# Shaping an antibody interface for ribosomal protein bL21

The target is bacterial large ribosomal subunit protein bL21, possibly a single domain of it: MSYAIIKTGGKQYRVRQGDRLRVEKLAGDVGAEISLDSVLALGGGADLKLGDGLGLVTAKILAHGRGRKIRIWKSKRRKGYEKRQGHRQSYTEIQITALPA

The starting binder is an antibody Fv with heavy and light variable domains: VH: EVQLVQSGAEVKKPGESLKISCKGSGYTDDPLFLGWVRQMPGKGLEWMGIIDPFGSGSRYSPSFQGQVTISADKSISTAYLQWSSLKASDTAMYYCARLDFTKFGTWFWGQGTLVTVSS VL: DIVMTQSPDSLAVSLGERATINCKSSQSSLSSFNGKSLFAWYQQKPGQPPKLLIYWASTLESGVPDRFSGSGSGTDFTLTISSLQAEDVAVYYCQQLSGNPHTFGQGTKVEIK

A model of the two together, with the target as the first chain:
Amino acid sequence: MSYAIIKTGGKQYRVRQGDRLRVEKLAGDVGAEISLDSVLALGGGADLKLGDGLGLVTAKILAHGRGRKIRIWKSKRRKGYEKRQGHRQSYTEIQITALPA
Amino acid sequence: EVQLVQSGAEVKKPGESLKISCKGSGYTDDPLFLGWVRQMPGKGLEWMGIIDPFGSGSRYSPSFQGQVTISADKSISTAYLQWSSLKASDTAMYYCARLDFTKFGTWFWGQGTLVTVSS
Amino acid sequence: DIVMTQSPDSLAVSLGERATINCKSSQSSLSSFNGKSLFAWYQQKPGQPPKLLIYWASTLESGVPDRFSGSGSGTDFTLTISSLQAEDVAVYYCQQLSGNPHTFGQGTKVEIK
Repeated sequence: MSYAIIKTGGKQYRVRQGDRLRVEKLAGDVGAEISLDSVLALGGGADLKLGDGLGLVTAKILAHGRGRKIRIWKSKRRKGYEKRQGHRQSYTEIQITALPA
Repeated sequence: EVQLVQSGAEVKKPGESLKISCKGSGYTDDPLFLGWVRQMPGKGLEWMGIIDPFGSGSRYSPSFQGQVTISADKSISTAYLQWSSLKASDTAMYYCARLDFTKFGTWFWGQGTLVTVSS
Repeated sequence: DIVMTQSPDSLAVSLGERATINCKSSQSSLSSFNGKSLFAWYQQKPGQPPKLLIYWASTLESGVPDRFSGSGSGTDFTLTISSLQAEDVAVYYCQQLSGNPHTFGQGTKVEIK
């Protein structure tokens, strides 16, 4: 089964057509089809392709949201200062629609 | 932090078979691709091929296609380099290396496996 | 295959002096990815595996002394050691990561004069 290694939001993912995954926030409306241009490798057949020029991975944006809270080490001072302490990572959920030919 | 641990040095005769190994340990969430590099005595580095132990597929340098077999066992994050019939000219240091995708494919190296084939 | 040719093949430099190693690609221009050249330099000290020094042509790997620097793009790349130290005696290899296979230069041996 064919797969790609992609990089988005500073992380690397092994993806196959049809996979659903959450990645760092991407631009675009829900339902839009987007191209992911950071394709680092293609595998799943007898060959393993590396380097540049491997093509694009296409995906459909399924949702945008805010996920898990991230602990922030900030509050040393309280006097006269108001700050939100919770921070949730923004994410985009995508479904992989095609791998490069 | 990922470490690569290669199998120990080998002393063989021409015509014998051999399979050497490279295990990735200290695993991260990043994809693990393992490659093999030959260094003949006093010579430079030669890329032999690469494999993805968790997916499928491998790629050989044209110079090594049909000369060696690169395989993997995904259950133990291990890649193998194998000869069916060693030649004296196979005497070399064999390095395993991991692609570091955070740097778009630069290599992190194992300690090497010295293979000596004497006639 | 993309051929990487280093010059010189060997280099003898006095302690504290500058060492310069060149690497030239047979391909007219090595690819970049997000503006970063797919090119690296490795150091191999006697009896040791290669060690990454510089990636993306000019970015020092963590823990590499700043006397090492890299420059160049396209087809011509340079590794410079601004003030050679005794521990810099090694063979230096360039590597392109643009094509398959990821080929290496033939190596440059650096020695103390």

The site is mostly strands. The target offers hydrophobic side chains at Ile5, Leu40, Ala41, Leu48 and Leu50, and polar or charged groups at Tyr3, Lys7, Gln12, Arg14, Asp47 and Asp52. Binder residues are marked heavy or light, and numbering runs sequentially along each chain.

All structures and binding effects here are computed predictions, not experimental measurements. Each design is built from, and compared with, the best so far, called the incumbent.

## The contacts at target Leu48 and Leu40

The first design combines heavy Arg59Gly, heavy Leu99Ala and light Asn34Gln, and predicted affinity is about unchanged. Heavy Arg59 gives up a salt bridge to target Asp47 and packing against target Leu48, while heavy Phe101 loses target Ile5. The other changed positions make little contact. The contacts do not explain why these losses are tolerated, and the starting design remains the incumbent.

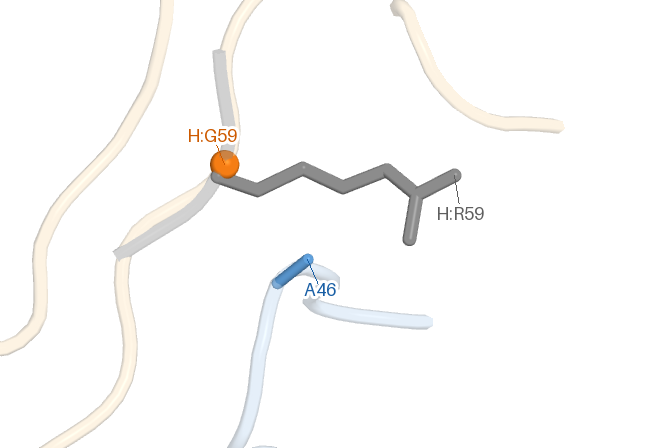
Heavy Arg59Gly is overlaid in the new pose, with the old residue gray, the new one orange and target Ala46 blue. Only one of the repeated predictions is pictured each time, with dashes for its possible hydrogen bonds; the description keeps to bonds found in a majority of the models.

Heavy Phe33Trp, heavy Ile50Pro and light Asn100Asp are together predicted to be harmless, but are not kept. The larger tryptophan retains target Leu48 and reaches target Tyr3 and Ile5. However, heavy Pro31 and Phe101 lose that isoleucine, and the new aspartate lies near the like charge of target Asp47. Gains and costs may cancel.

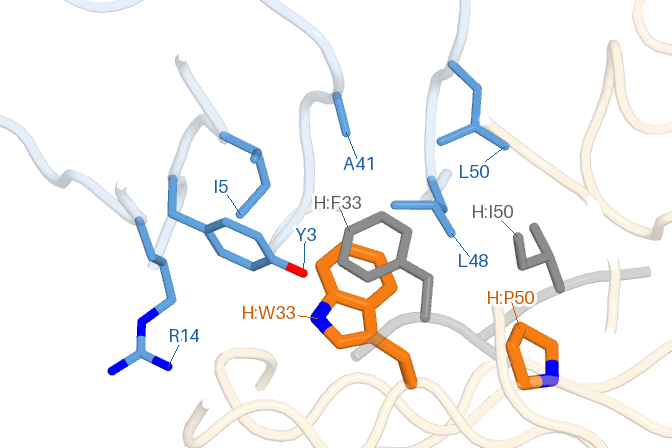
Heavy Phe33Trp and Ile50Pro appear with target Tyr3, Ile5 and Leu48.

Light Phe33Met alone leaves predicted affinity about level, so the incumbent stands. The ring lies against target Leu40, whereas methionine settles on target Gly51. Elsewhere, heavy Phe54 gains a backbone hydrogen bond to target Arg16, which may help offset the loss.

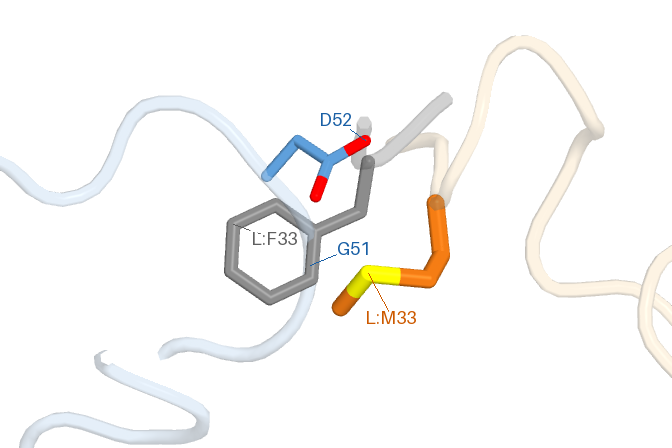
Light Phe33Met is superimposed beside target Gly51 and Asp52.

With heavy Phe33Arg, Arg59Glu and Phe104Leu, predicted affinity is far lower, and the complex cannot be modelled reliably. The old contacts suggest why: a charge replaces the ring on target Leu48, and an acid replaces the positive partner of target Asp47. The ring on target Leu40 also goes, so no single change can be blamed.

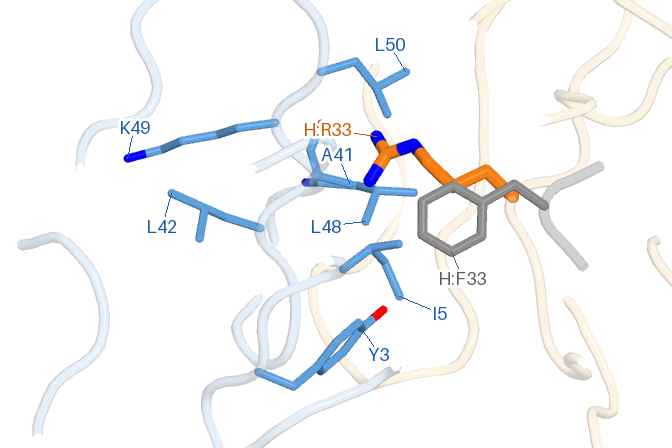
Heavy Phe33Arg is placed on the earlier pose near target Ile5, Leu48 and Leu50.

## The heavy loops at target Tyr3, Ile5 and Arg14

Combining heavy Pro31Asp, heavy Phe101Pro and light Leu97Val is predicted to be harmful. The new pose is uncertain. In the incumbent, heavy Pro31 covers target Ile5 and Gln12, and heavy Phe101 covers target Ile5, Leu40 and Ala41. An acid and a short, backbone-restricting proline plausibly fit this largely nonpolar surface poorly.

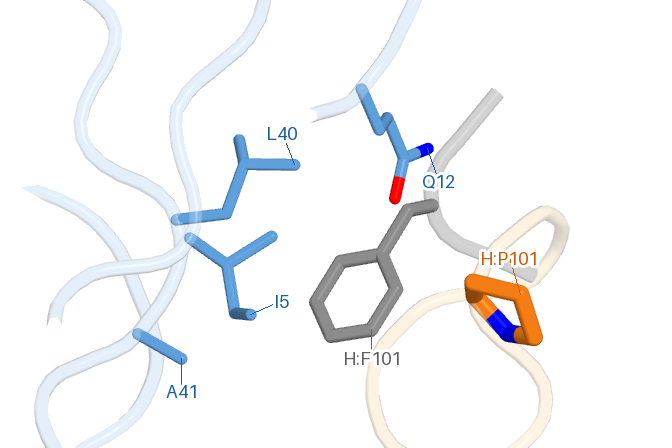
Heavy Phe101Pro is shown with target Ile5, Leu40 and Ala41.

Heavy Ile50Tyr and Asp52Thr, with light Ser31His and Asn100Val, lower predicted affinity and leave no dependable pose. Of the replaced residues, only heavy Asp52 has steady contacts, including a hydrogen bond to target Tyr3 and a salt bridge to target Arg14. Threonine cannot supply that charge, a possible cause, though the other changes may contribute.

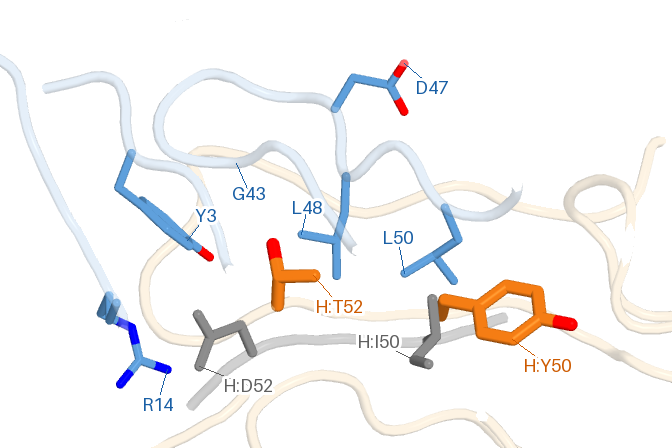
Heavy Asp52Thr and Ile50Tyr are laid onto the earlier pose by target Tyr3, Arg14 and Leu48.

A design carrying heavy Ile51Thr, Gly55Tyr, Leu99Phe and Phe101Leu has much the same predicted affinity and is set aside. The tyrosine rests on target Tyr3 and Arg14, the new phenylalanine reaches target Leu50, and heavy Leu101 preserves its predecessor's contacts. Heavy Asp52 no longer packs against target Tyr3. Added contact need not mean a better design.

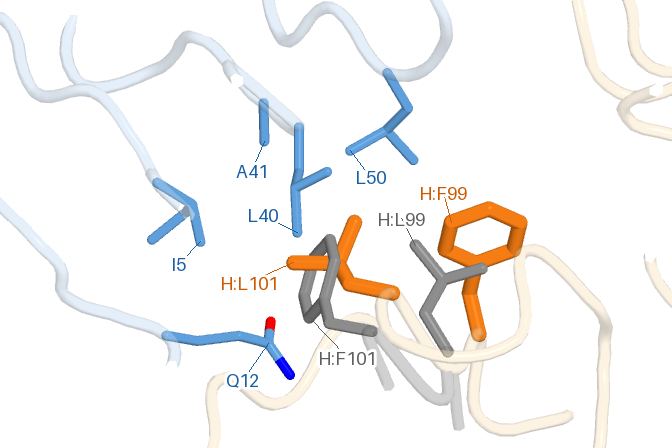
Heavy Phe101Leu and Leu99Phe appear with target Ile5, Leu40, Ala41 and Leu50.

Heavy Gly55Ile, heavy Phe101Trp and light Asn34Ser are jointly predicted to be very harmful. No trustworthy pose emerges. Tryptophan may crowd target Ile5, Leu40 and Ala41, or the branched isoleucine may strain its loop. Size alone is an unlikely explanation at heavy position 55, where the previous design accommodates tyrosine.

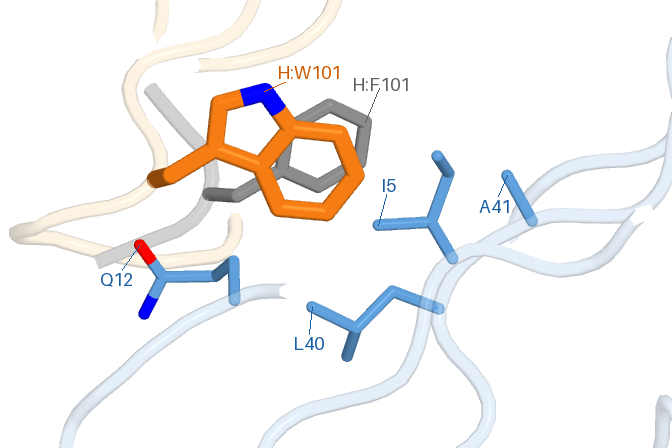
Heavy Phe101Trp is set onto the earlier pose with target Ile5, Leu40 and Ala41.

For heavy Asp30Ser and Phe33Met with light Ser31Tyr and Leu38Ala, predicted affinity is lower. Only heavy Phe33, on target Leu48, has substantial contact beforehand. Losing its flat ring may matter, but the binder's placement is too uncertain to tell.

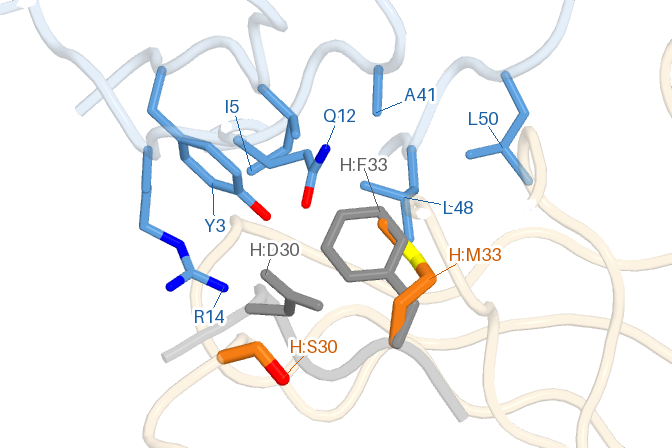
Heavy Phe33Met and Asp30Ser are mapped onto the earlier pose with target Ile5, Gln12 and Leu48.

On its own, heavy Phe101Ile is predicted to be harmless, without displacing the incumbent. Isoleucine holds target Ile5 but lets go of target Leu40 and Ala41, suggesting that the aromatic ring is dispensable.

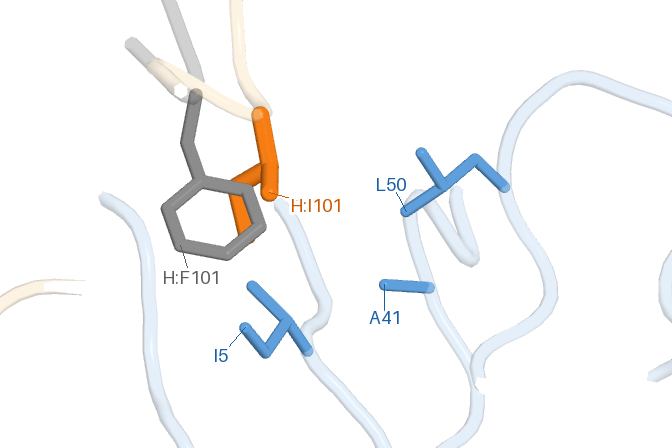
Heavy Phe101Ile is overlaid near target Ile5, Ala41 and Leu50.

Heavy Phe101Leu, also alone, is predicted to be helpful, and this design becomes the incumbent. Like isoleucine, leucine keeps only target Ile5 among the ring's partners, so the contacts do not explain its advantage. Branching farther from the backbone may give it an easier fit. The same change brings no gain in the earlier combination, where its companions may mask the benefit.

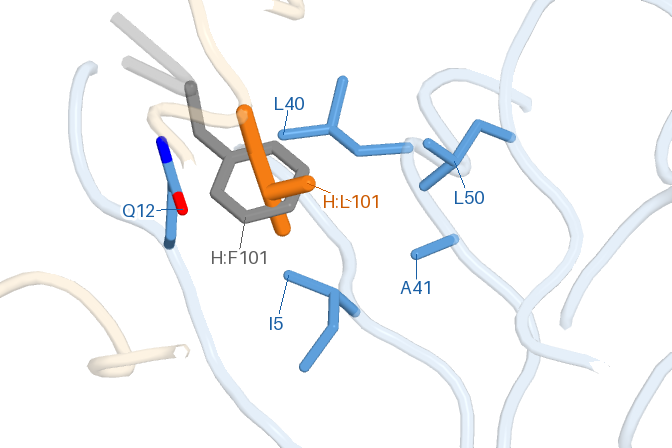
Heavy Phe101Leu is shown with target Ile5, Leu40 and Ala41.

## The surfaces around target Leu40 and Gln12

Light Phe33Leu lowers predicted affinity. In the new incumbent, the ring spans target Leu40, Gly51 and Asp52, and leucine keeps only the latter two. Lost hydrophobic packing may be the cost, although methionine gives up target Leu40 without penalty in the starting design, so context seems to matter.

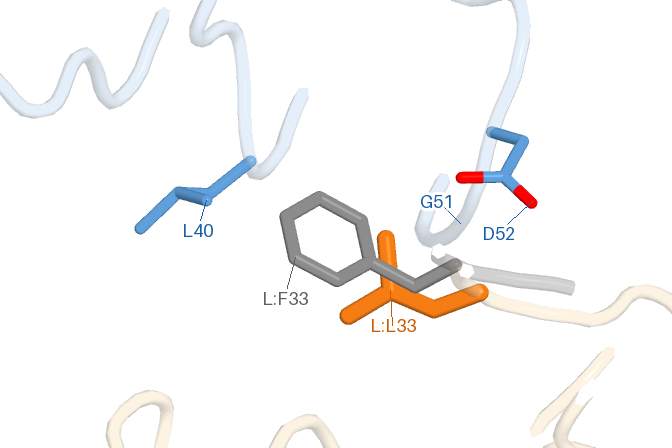
Light Phe33Leu appears beside target Leu40, Gly51 and Asp52.

Heavy Asp30Thr, Phe54Glu and Phe104Met, together with light Phe33Leu, are predicted to be harmful. The glutamate trades packing on target Arg14 for a salt bridge, and the threonine stays on target Gln12. The binder shifts, however: methionine loses the ring's contacts with target Leu40 and Leu50, and light Leu33 only grazes target Asp52. The new charge pair apparently cannot make up for the lost packing.

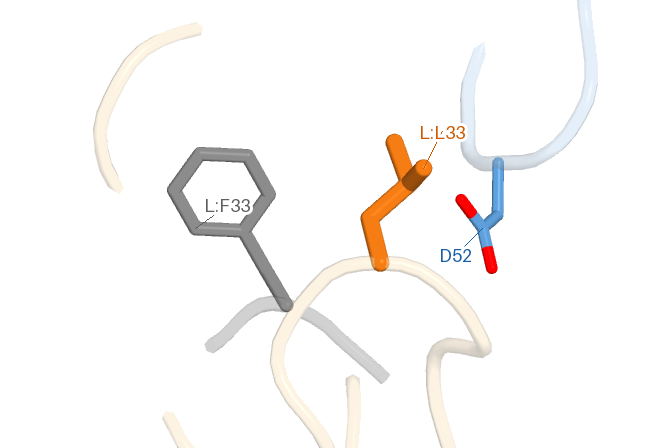
Light Phe33Leu is superimposed in the new pose next to target Asp52.

With heavy Asp52Asn, Leu99Arg and Leu101Phe plus light Leu38Val, predicted affinity is much lower, and no pose is credible. The design removes the charge paired with target Arg14 and reverses the favorable change at heavy position 101. It also alters heavy Leu99 and light Leu38, both now resting on target Leu50, where burying an arginine would probably be costly.

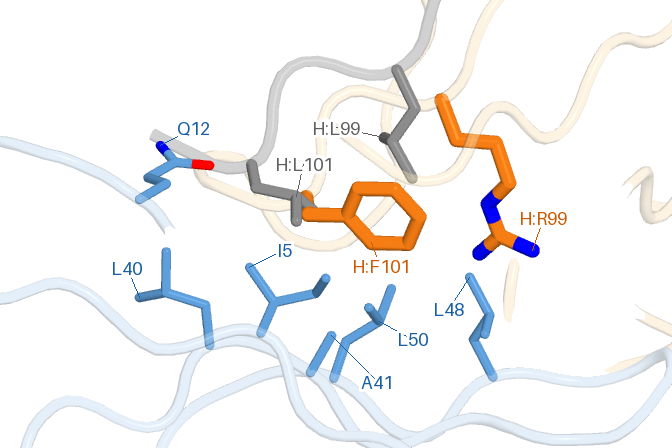
Heavy Leu101Phe and Leu99Arg are shown with target Ile5, Leu40 and Leu50.

The single change heavy Pro31Ser is predicted to be harmful. Proline sits against target Ile5 and Gln12, while serine makes no lasting contact. The ring probably supplies both a compact nonpolar surface and a restraint on the loop. The incumbent still differs from the start only by heavy Phe101Leu.

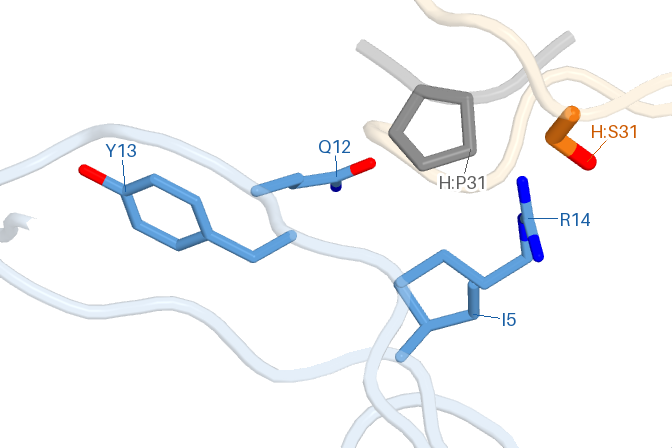
Heavy Pro31Ser appears with target Ile5, Gln12 and Arg14.

## The stretch from target Leu48 to Asp52

Heavy Gly57Ala and Thr102Asp, with light Asn34Tyr and Asn100Gln, give higher predicted affinity, and all four are carried forward. Alanine adds a methyl group against target Tyr3, Gly43 and Leu48, where glycine has no steady contact. Heavy Asp102 turns glancing contacts into a salt bridge with target Lys7 and a hydrogen bond to target Gln12.

Light Asn100 only brushes target Asp47, but the longer glutamine hydrogen-bonds to the backbone of target Leu48 and Leu50 and lies against target Lys49 and Leu50. Light Tyr34 packs against target Asp52 in place of a backbone hydrogen bond. The pose also shifts, bringing heavy Phe33 onto target Ala41 and Leu50 and taking heavy Phe104 off the latter. Better packing and polar pairing may both contribute, and no change can be credited alone.

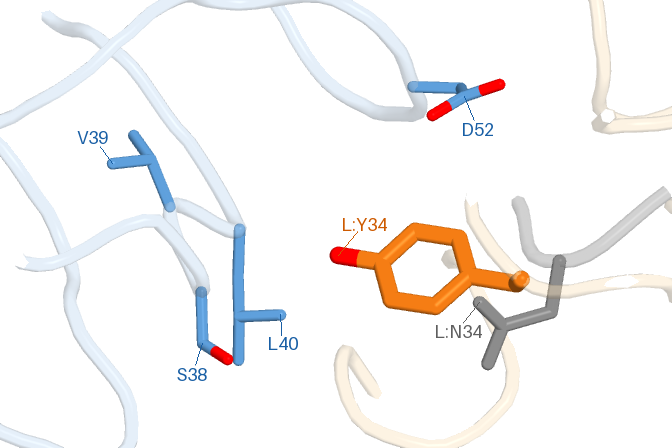
Light Asn34Tyr is shown with target Ser38, Leu40 and Asp52.

Heavy Leu32Tyr, Ser58Thr and Phe104Met are together predicted to be helpful, giving a new incumbent. The tyrosine has no steady target contact, and the threonine preserves a backbone-to-backbone hydrogen bond with target Leu48. Methionine reaches target Leu50, which the ring no longer touches, while light Ser32 gains hydrogen bonds to target Asp52 as some nearby packing is lost. Heavy Met104 makes no steady contact in its earlier design, so any benefit from it probably depends on the pose.

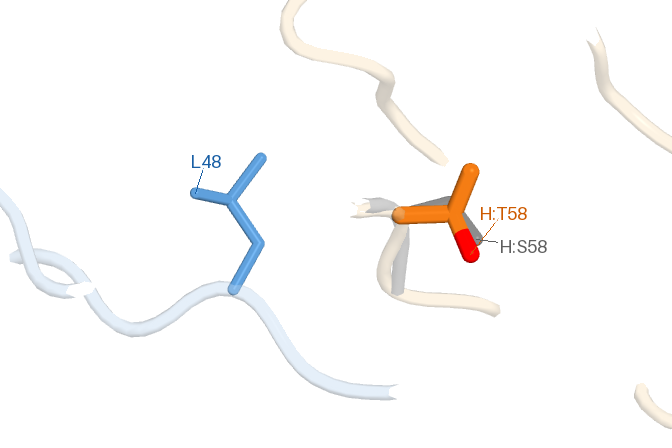
Heavy Ser58Thr appears beside target Leu48.

In this background, light Phe33Leu leaves predicted affinity essentially unchanged and is not adopted. Leucine retains the ring's packing on target Ser38 and Leu40 and meets target Asp52 through a backbone hydrogen bond, though some heavy-chain packing on target Lys7 and Gln12 disappears. Staying on target Leu40 may be why leucine is tolerated this time.

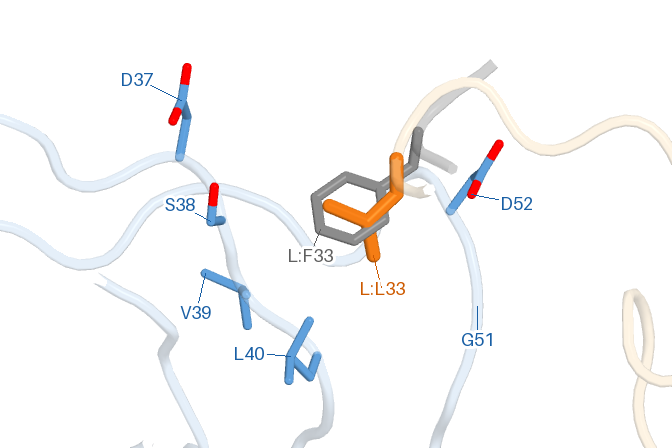
Light Phe33Leu is shown with target Ser38, Leu40 and Asp52.

## The whole interface

The best design has this sequence: VH: EVQLVQSGAEVKKPGESLKISCKGSGYTDDPYFLGWVRQMPGKGLEWMGIIDPFGSATRYSPSFQGQVTISADKSISTAYLQWSSLKASDTAMYYCARLDLDKMGTWFWGQGTLVTVSS VL: DIVMTQSPDSLAVSLGERATINCKSSQSSLSSFYGKSLFAWYQQKPGQPPKLLIYWASTLESGVPDRFSGSGSGTDFTLTISSLQAEDVAVYYCQQLSGQPHTFGQGTKVEIK

It carries heavy Leu32Tyr, Gly57Ala, Ser58Thr, Phe101Leu, Thr102Asp and Phe104Met, plus light Asn34Tyr and Asn100Gln. Its predicted affinity is far higher than the start's, and its interface is modelled with moderate confidence.

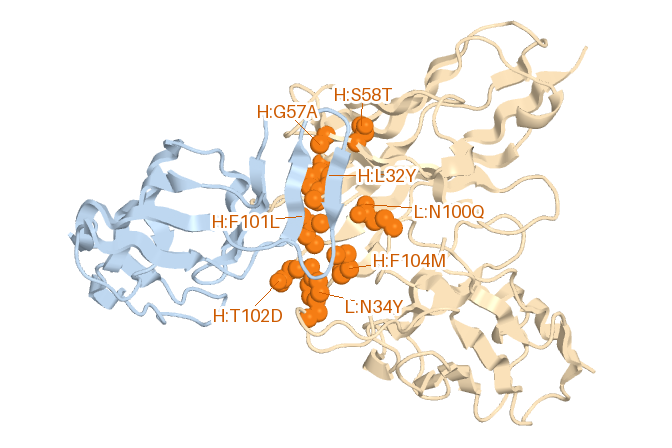
The final complex shows the target in pale blue, the binder in pale orange and the changed side chains as orange spheres.

The predictions favor well-fitted nonpolar cover over target Ile5, Leu40, Ala41, Leu48 and Leu50. Single changes support proline at heavy 31 and leucine at heavy 101. Combined changes suggest an aromatic ring at heavy 33, a small alanine at heavy 57 and a flexible methionine at heavy 104. Phenylalanine is the dependable choice at light 33.

Around that core, the models favor complementary polar partners: heavy Asp52 for target Tyr3 and Arg14, heavy Asp102 for target Lys7, and light Ser31 and Ser32 for target Asp52. Heavy Thr58 and light Gln100 hydrogen-bond to the target's backbone. Heavy Arg59 pairs with target Asp47, although one design loses that bridge without predicted cost.

The predictions argue against serine at heavy 31. Less directly, they argue against charges on the hydrophobic patch, neutralizing heavy Asp52, an acid at heavy 59, and proline or tryptophan at heavy 101.